# Tuning a nanobody against a zinc-dependent peptidase

The target is a zinc-dependent peptidase from Thermodesulfobacterium: MKKISIFLVYTDLKDDILLALKSHLETIFGYSVNFYGLVFDFSLAYNPKRNQYISSKIIDLFSKYKKNLKEKWVVLVDVDLYSHGLNFVFGEADPKRGIAVVSHARLNPEFYGLAFDEKIFTERLIKEVTHELGHLFFLPHCFHPNCVMSFSNTIADVDRKNKSFCFICESFLKTYLCMEKIFII

The starting binder is a nanobody (VHH): EVQLVESGGGLVQPGGSLRLSCAASGFIFEFYLMSWVRQAPGKGLEWVAVISSDGSGKDYVDSVKGRFTISRDNAKKSLYLQMNSLRAEDTAVYYCARTRRRRGGGPQYEPKVRGQGTLVTVSS

Modelled complex:
């Protein structure tokens, strides 16, 4: 069965936000999307000097429980992430293991001293989750700035891009999905 | 419209048992991890127990381990707390909560959405 599993570990988002995310992802990827609230300890990923979590360590901890490498897993958290050499990341993907982590901490307008805005937050969440899932379907970063696969260095970059793929990235995705159908996987 | 309604509290002697129930409505219950938290007289909220959305993962505060059991029934949109071997220090208002982990690491859970609570009094 073609499934995307979204694990709600450090996050407690309203139903309408989650349902908007589910609807978009099911349309884009043609996979069934399910949410799971988890009790999971990834305190080993915490760096107290930065008050941030190492995204790759979260992926490593979750990979120990993943039996089927073809499944697509997204770990959704509300804590701030970084990876080696960067001040922060919105998310990280490991295509070989089929696991991504996405933080909505910096997607929330309140992070920037603004009032919460559900529409802005929901759009940002959709873009970032779609981006990391694109990597799980073996799409690289795209140089078209409006493609959801473009690299976002700041929240302004996220706000400027679309939540959908450009023609080139969409073509690559369709090729992947066609090959998957032929192999019945 | 999110509603959490607790029941099953009451007066019980030390060593006794109670079973708390929580009816959930107005949200997709099976998406979320759920918890019990309590507030003893004159104290802040204390996290008691948490359960994953499919019931497969559970965790408890040390003071109740081995005595309390959290469970859920997703078909009935219900959360439960079986409390055995009750002690005077378990006296509190107990709240059913939709919760997330407390920031700063570790499995600390802060309630974001909670009910009105049910009073448990353990007294001889």
């Amino acid at each position: 069965m073609k499934k995307i599993s979204i694990f709600l570990v450090y996050t407690d988002l309203k139903d309408d936000i989650l349902l908007a995310l589910k609807s978009h992802l099911e349309t884009i990827f043609g996979y069934s999307v399910n949410f799971y609230g988890l009790v999971f300890d990834f305190s080993l990923a915490y760096n107290p000097k930065r008050n941030q979590y190492i995204s790759s360590k979260i992926i490593d901890l979750f990979s120990k429980y993943k039996k089927n490498l073809k499944e697509k897993w997204v770990v959704l958290v509300d804590v701030d992430l970084y990876s080696h050499g960067l001040n922060f990341v919105f998310g990280e993907a490991d295509p070989k293991r089929g696991i991504a982590v996405v933080s909505h901490a910096r997607l929330n307008p309140e992070f920037y001293g603004l009032a919460f805005d559900e529409k802005i937050f929901t759009e940002r969440l959709i873009k970032e989750v779609t981006h990391e899932l694109g990597h799980l379907f073996f799409l690289p970063h795209c140089f078209h700035p409006n493609c959801v696969m473009s690299f976002s260095n700041t929240i302004a970059d996220v706000d400027r891009k679309n939540k959908s793929f450009c023609f080139i990235c969409e073509s690559f995705l369709k090729t992947y999905l066609c090959m998957e159908k032929i192999f019945i996987i | 419209e999110v509603q959490l309604v607790e029941s099953g509290g009451g007066l019980v002697q030390p060593g006794g048992s109670l079973r708390l129930s929580c009816a959930a409505s107005g949200f997709i219950f099976e998406f979320y991890l759920m918890s019990w938290v309590r507030q003893a007289p004159g104290k802040g909220l204390e996290w008691v127990a948490v359960i994953s959305s499919d019931g497969s993962g559970k965790d408890y505060v040390d003071s109740v381990k081995g005595r309390f059991t959290i469970s859920r029934d997703n078909a009935k949109k219900s959360l439960y707390l079986q409390m055995n071997s009750l002690r005077a220090e378990d006296t509190a208002v107990y709240y059913c909560a939709r919760t997330r982990r407390r920031r700063g690491g570790g499995p600390q859970y802060e309630p974001k959405v909670r009910g009105q609570g049910t009073l448990v009094t353990v007294s001889s």

The target site spans a helix carrying D15, L18, L19 and K22, a strand through F35–G37, and the loops Y10–K14 and L38–D41. The binder's CDR1 meets the helix and strand, CDR2 follows the strand toward target V39, and CDR3 reaches target Y10 and D12. Numbering is sequential along each chain and follows no antibody scheme. All structures and outcomes here are computed predictions, not measurements. Each design mutates the best so far, called the incumbent.

## F31W, Y32R and S52N

Binder F31 rests against target L18, L19 and F35, Y32 hydrogen-bonds to target L13 and D15, and S52 touches target L38. Swap in F31W, Y32R and S52N and the nanobody ends up a stronger predicted binder, becoming the incumbent.

W31 extends to target K22, R32 forms salt bridges with target D12 and D15, and N52 hydrogen-bonds to the backbone of target V39. A broader ring and complementary charge plausibly help, though no mutation can take sole credit.

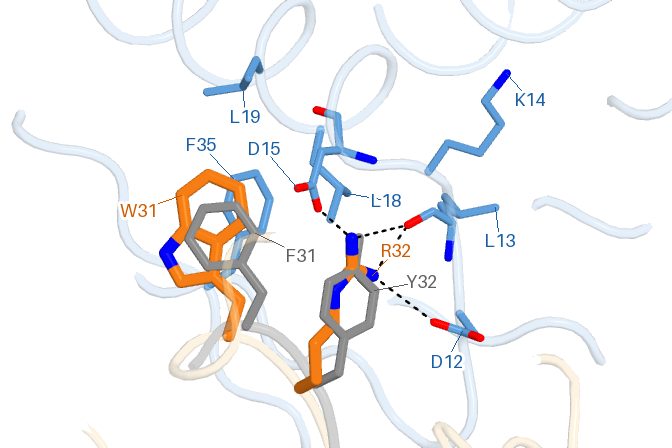
F31W and Y32R near target D12, D15, L18, L19 and F35, with old side chains gray, new ones orange and target residues blue. Dashes in these pictures mark polar contacts in a single prediction; the text follows the consensus of the predictions, so the two can differ.

## F27N, W31S and T99W

Binder F27 grazes target D15, W31 covers the hydrophobic patch around target L18, and T99 has no stable contact. In this binder, F27N, W31S and T99W sharply reduce predicted binding.

S31 retains target F35 but leaves the helix, the pose shifts, and binder I28 loses its backbone hydrogen bond to target D15. Losing the large ring is a likely cause, though the other mutations may contribute.

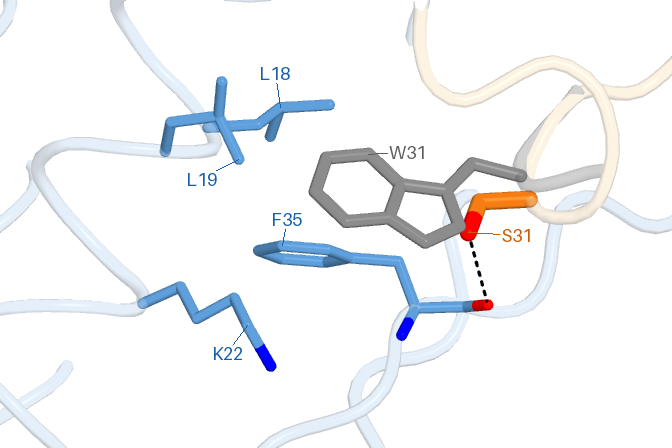
W31S beside target L18, L19, K22 and F35.

## L33D

Binder L33 lies against target G37, L38 and V39. Relative to the incumbent, L33D is expected to bind about the same.

D33 gives up target V39, and binder R32 loses its salt bridge to target D12. Neither contact appears essential. The incumbent stays.

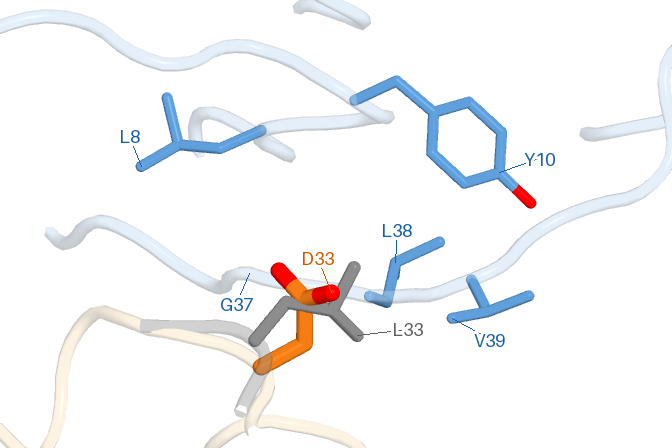
L33D beside target G37, L38 and V39.

## W31V, S53Q and R101M

Binder W31 spans helix and strand, S53 hydrogen-bonds to target G37, and R101 contacts target Y10 and D78. With W31V, S53Q and R101M swapped in, the design ends up a far weaker predicted binder.

V31 loses the helix, Q53 lacks serine's side-chain hydrogen bond, and M101 only brushes target Y10. The backbone pairing with target G37 survives, suggesting that it cannot compensate for these side-chain losses.

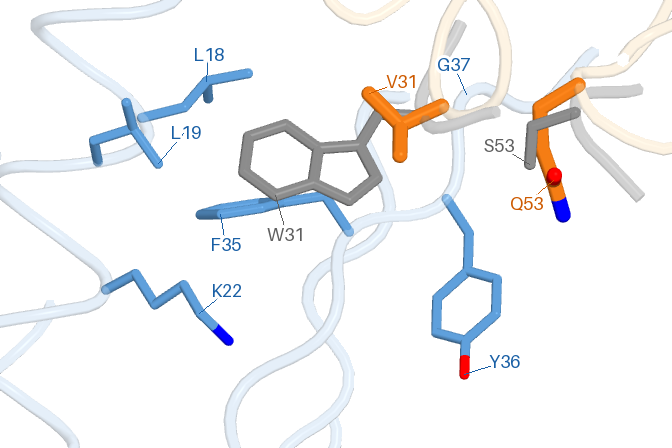
W31V and S53Q with target L18, L19 and F35–G37.

## W31F, S53P and R100Y

Binder W31 and S53 both pair with the backbone of target G37, while R100 forms a salt bridge with target D78. Here W31F, S53P and R100Y greatly reduce computed binding.

No reliable pose emerges, so the new contacts are unknown. Proline is a reasonable suspect because it lacks the amide hydrogen used in strand pairing, but its effect is not isolated.

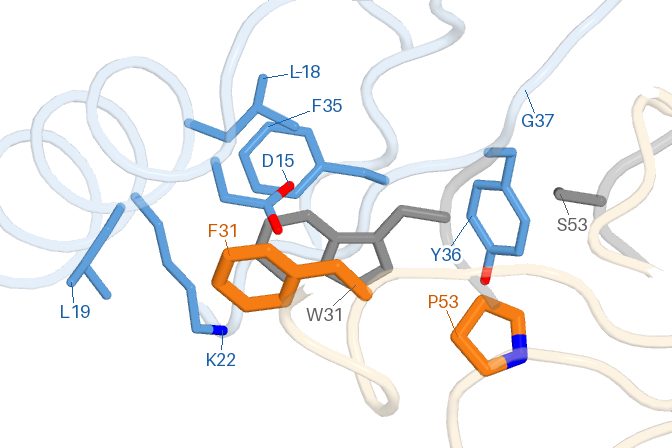
W31F and S53P with target L18, L19 and F35–G37.

## L33F

Binder L33 sits on target G37–V39. Compared with the incumbent, L33F is predicted to bind much the same.

F33 adds target Y10, while binder I28 slips off target L19. Extra bulk here seems to offer no net benefit, and leucine stays.

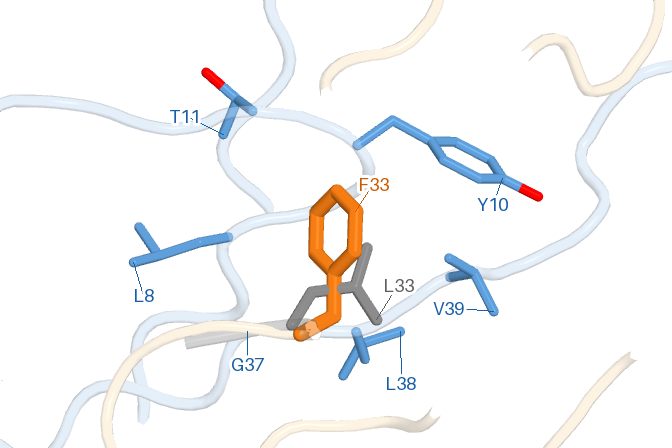
L33F near target Y10 and G37–V39.

## G105L

Binder G105 makes only glancing contact with target Y53. Swap in G105L and the modelled binding ends up about level with the incumbent's.

L105 reaches target Y46, outside the main site, where packing apparently adds little. The mutation is not kept.

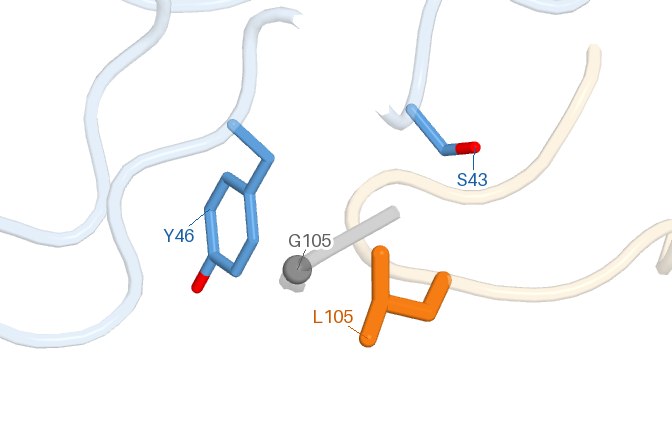
G105L near target S43 and Y46, with the old binder overlaid on the new pose.

## G26H and F27K

Binder G26 and F27 both skim target D15. In this binder, G26H with F27K reduces predicted binding.

Neither new residue holds a steady contact, and binder I28 again loses its backbone hydrogen bond to target D15. The original pair may matter by positioning CDR1.

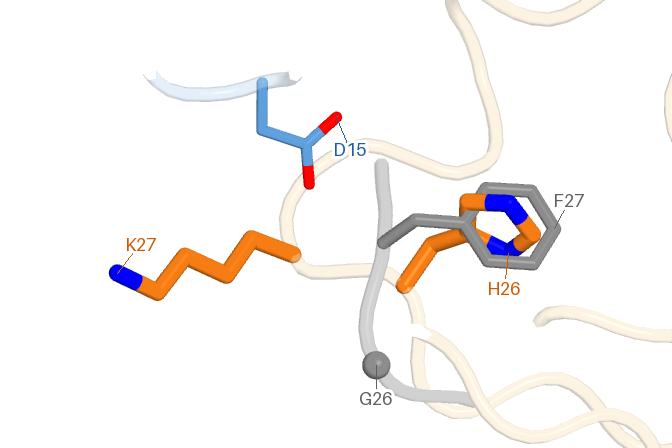
G26H and F27K near target D15.

## L33S, R101N and G105N

Binder L33 contacts target G37–V39, R101 engages target Y10 and D78, and G105 brushes target Y53. Against the incumbent, L33S, R101N and G105N are expected to bind similarly and are not retained.

S33 keeps only target L38, N101 touches target Y10 and V39, and N105 meets target Y46. Position 101's salt bridge and binder W31's contact with target K22 disappear, so both may be dispensable or compensated.

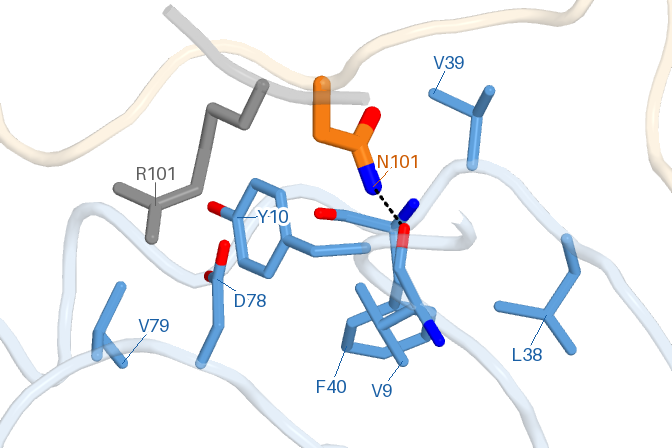
R101N among target Y10, V39 and D78.

## N52R

Binder N52 touches target L38 and hydrogen-bonds to the backbone of target V39. Introduce N52R and the nanobody becomes a much weaker predicted binder.

R52 keeps the packing but loses the hydrogen bond. This lone mutation suggests that a short polar side chain fits beside the target backbone, whereas long, charged arginine does not.

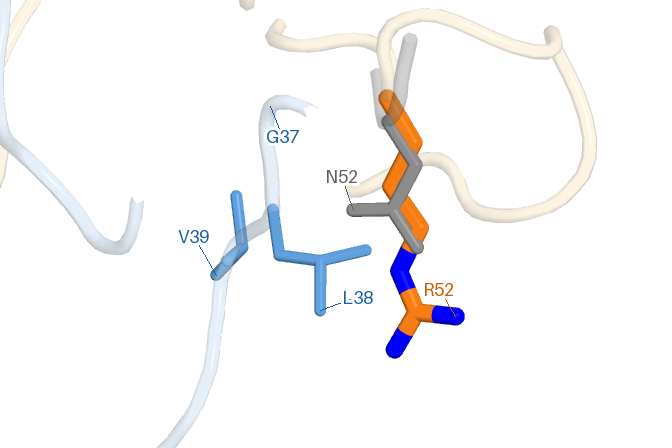
N52R beside target G37, L38 and V39.

## W31F, R32Y and K112G

Binder W31 covers the hydrophobic patch, R32 bridges target D12 and D15, and K112 grazes target D12. Together, W31F, R32Y and K112G lower modelled binding.

F31 and Y32 recover their starting contacts, giving up target K22 and the salt bridges. Since binder N52 remains, the W31/R32 pair probably has value of its own, although K112G clouds the comparison.

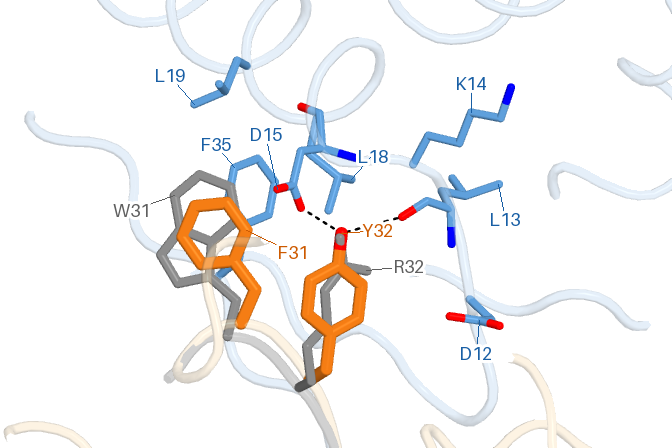
W31F and R32Y near target D12, D15, L18 and F35.

## R102Y and G105M

Binder R102 has no lasting contact, and G105 scarcely reaches target Y53. Relative to the incumbent, R102Y with G105M is predicted to bind better, and both carry forward.

Y102 settles against target Y10 and V39, while M105 finds no steady partner. Aromatic packing is the likelier explanation, but the tyrosine is not tested alone.

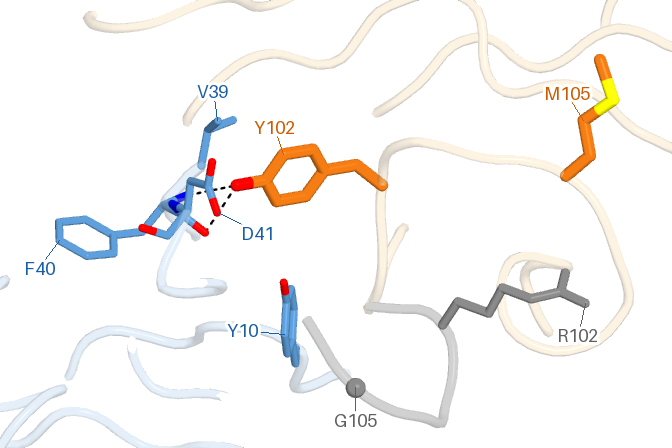
R102Y and G105M with target Y10 and V39, the old binder overlaid on the new pose.

## I28V, V50Y and R101N

Binder I28 rests on target D15 and L19, V50 on target V39, and R101 contacts target Y10 and D78. Swap in I28V, V50Y and R101N and predicted binding ends up weaker.

V28 retains only its backbone hydrogen bond. Y50 and N101 both touch target V39, which binder Y102 loses. Crowding there, or reduced helix packing, could explain the decline.

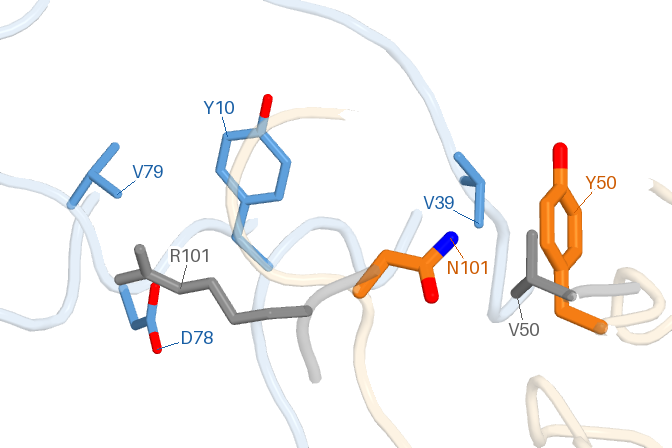
R101N and V50Y near target Y10, V39 and D78.

## S53Y and R101N

Binder S53 lies along target Y36 and G37, and R101 meets target Y10 and D78. In this binder, S53Y with R101N leaves computed binding essentially unaltered, so the incumbent stands.

Binder Y53 keeps the backbone pairing and adds target L38, perhaps offsetting serine's lost hydrogen bond. N101 merely grazes target Y10, again suggesting that arginine is optional there.

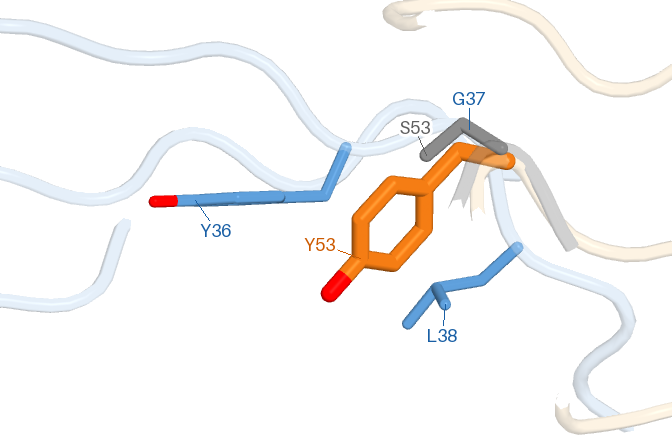
S53Y along target Y36, G37 and L38.

## R103P

Binder R103 lightly touches target D41. Compared with the incumbent, R103P is expected to bind better, and it takes over.

P103 nestles against target Y10 and V79. Binder R100 and R101 leave target D78, respectively gaining a hydrogen bond to the backbone of target Y10 and a salt bridge with target D41. Binder Y102 loses target Y10. Proline may help both by packing and by reshaping CDR3.

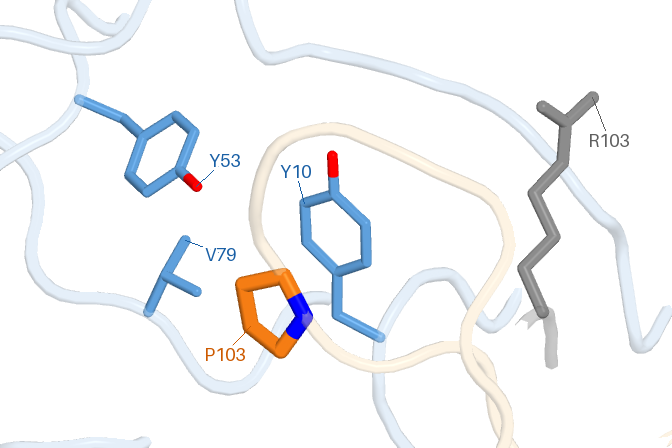
R103P near target Y10, Y53 and V79, with the old binder overlaid on the new pose.

## R100K, M105P and Q108S

Binder R100 contacts target Y10 and T11, M105 skims target S43, and Q108 has no steady partner. Swap in R100K, M105P and Q108S and predicted binding ends up much like the incumbent's.

K100 keeps only target T11, while P105 and S108 remain peripheral. The hydrogen bond to target Y10 thus seems expendable. These mutations are not kept.

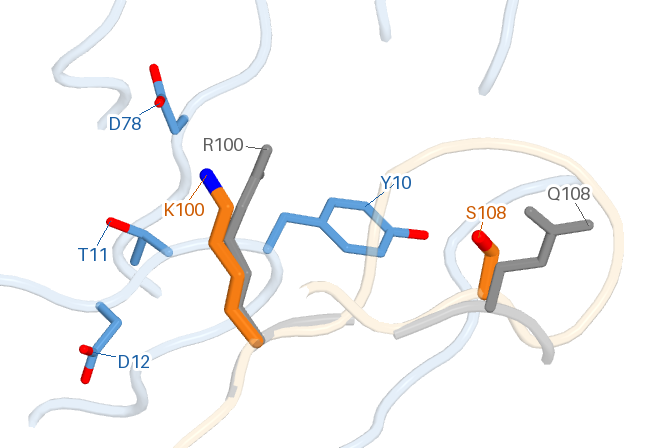
R100K and Q108S with target Y10, T11, D12 and D78.

## The resulting design

The best design carries F31W, Y32R, S52N, R102Y, R103P and G105M. Its interface is confidently modelled, and it is predicted to bind far better than the start.

Its sequence is: EVQLVESGGGLVQPGGSLRLSCAASGFIFEWRLMSWVRQAPGKGLEWVAVINSDGSGKDYVDSVKGRFTISRDNAKKSLYLQMNSLRAEDTAVYYCARTRRYPGMGPQYEPKVRGQGTLVTVSS

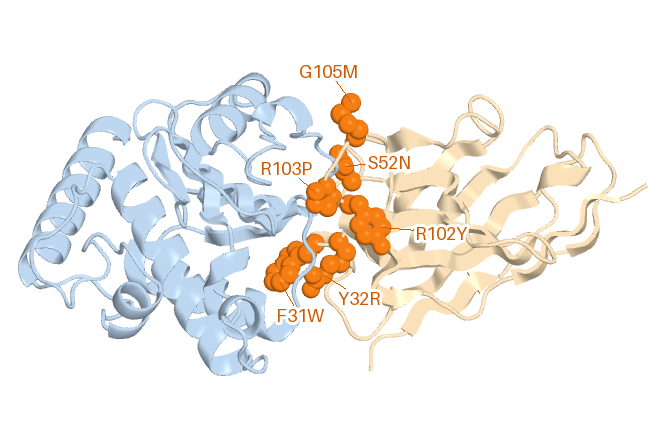
The final complex, with the target pale blue, the binder pale orange and mutated side chains as orange spheres.

## What this target wants

In CDR1, the predictions favor W31 over target L18, L19 and F35, together with positively charged R32 beside target D12 and D15. In CDR2, they favor short, polar N52 at the backbone of target V39, and a residue at 53 that can pair with target G37. In CDR3, they favor P103 against target Y10 and V79, in a loop carrying Y102 and M105.

Binder positions 33, 101 and 105 tolerate variety. The predictions argue against arginine at binder position 52 and, less certainly, against small residues at 31, proline at 53 and changes that break binder I28's backbone hydrogen bond to target D15.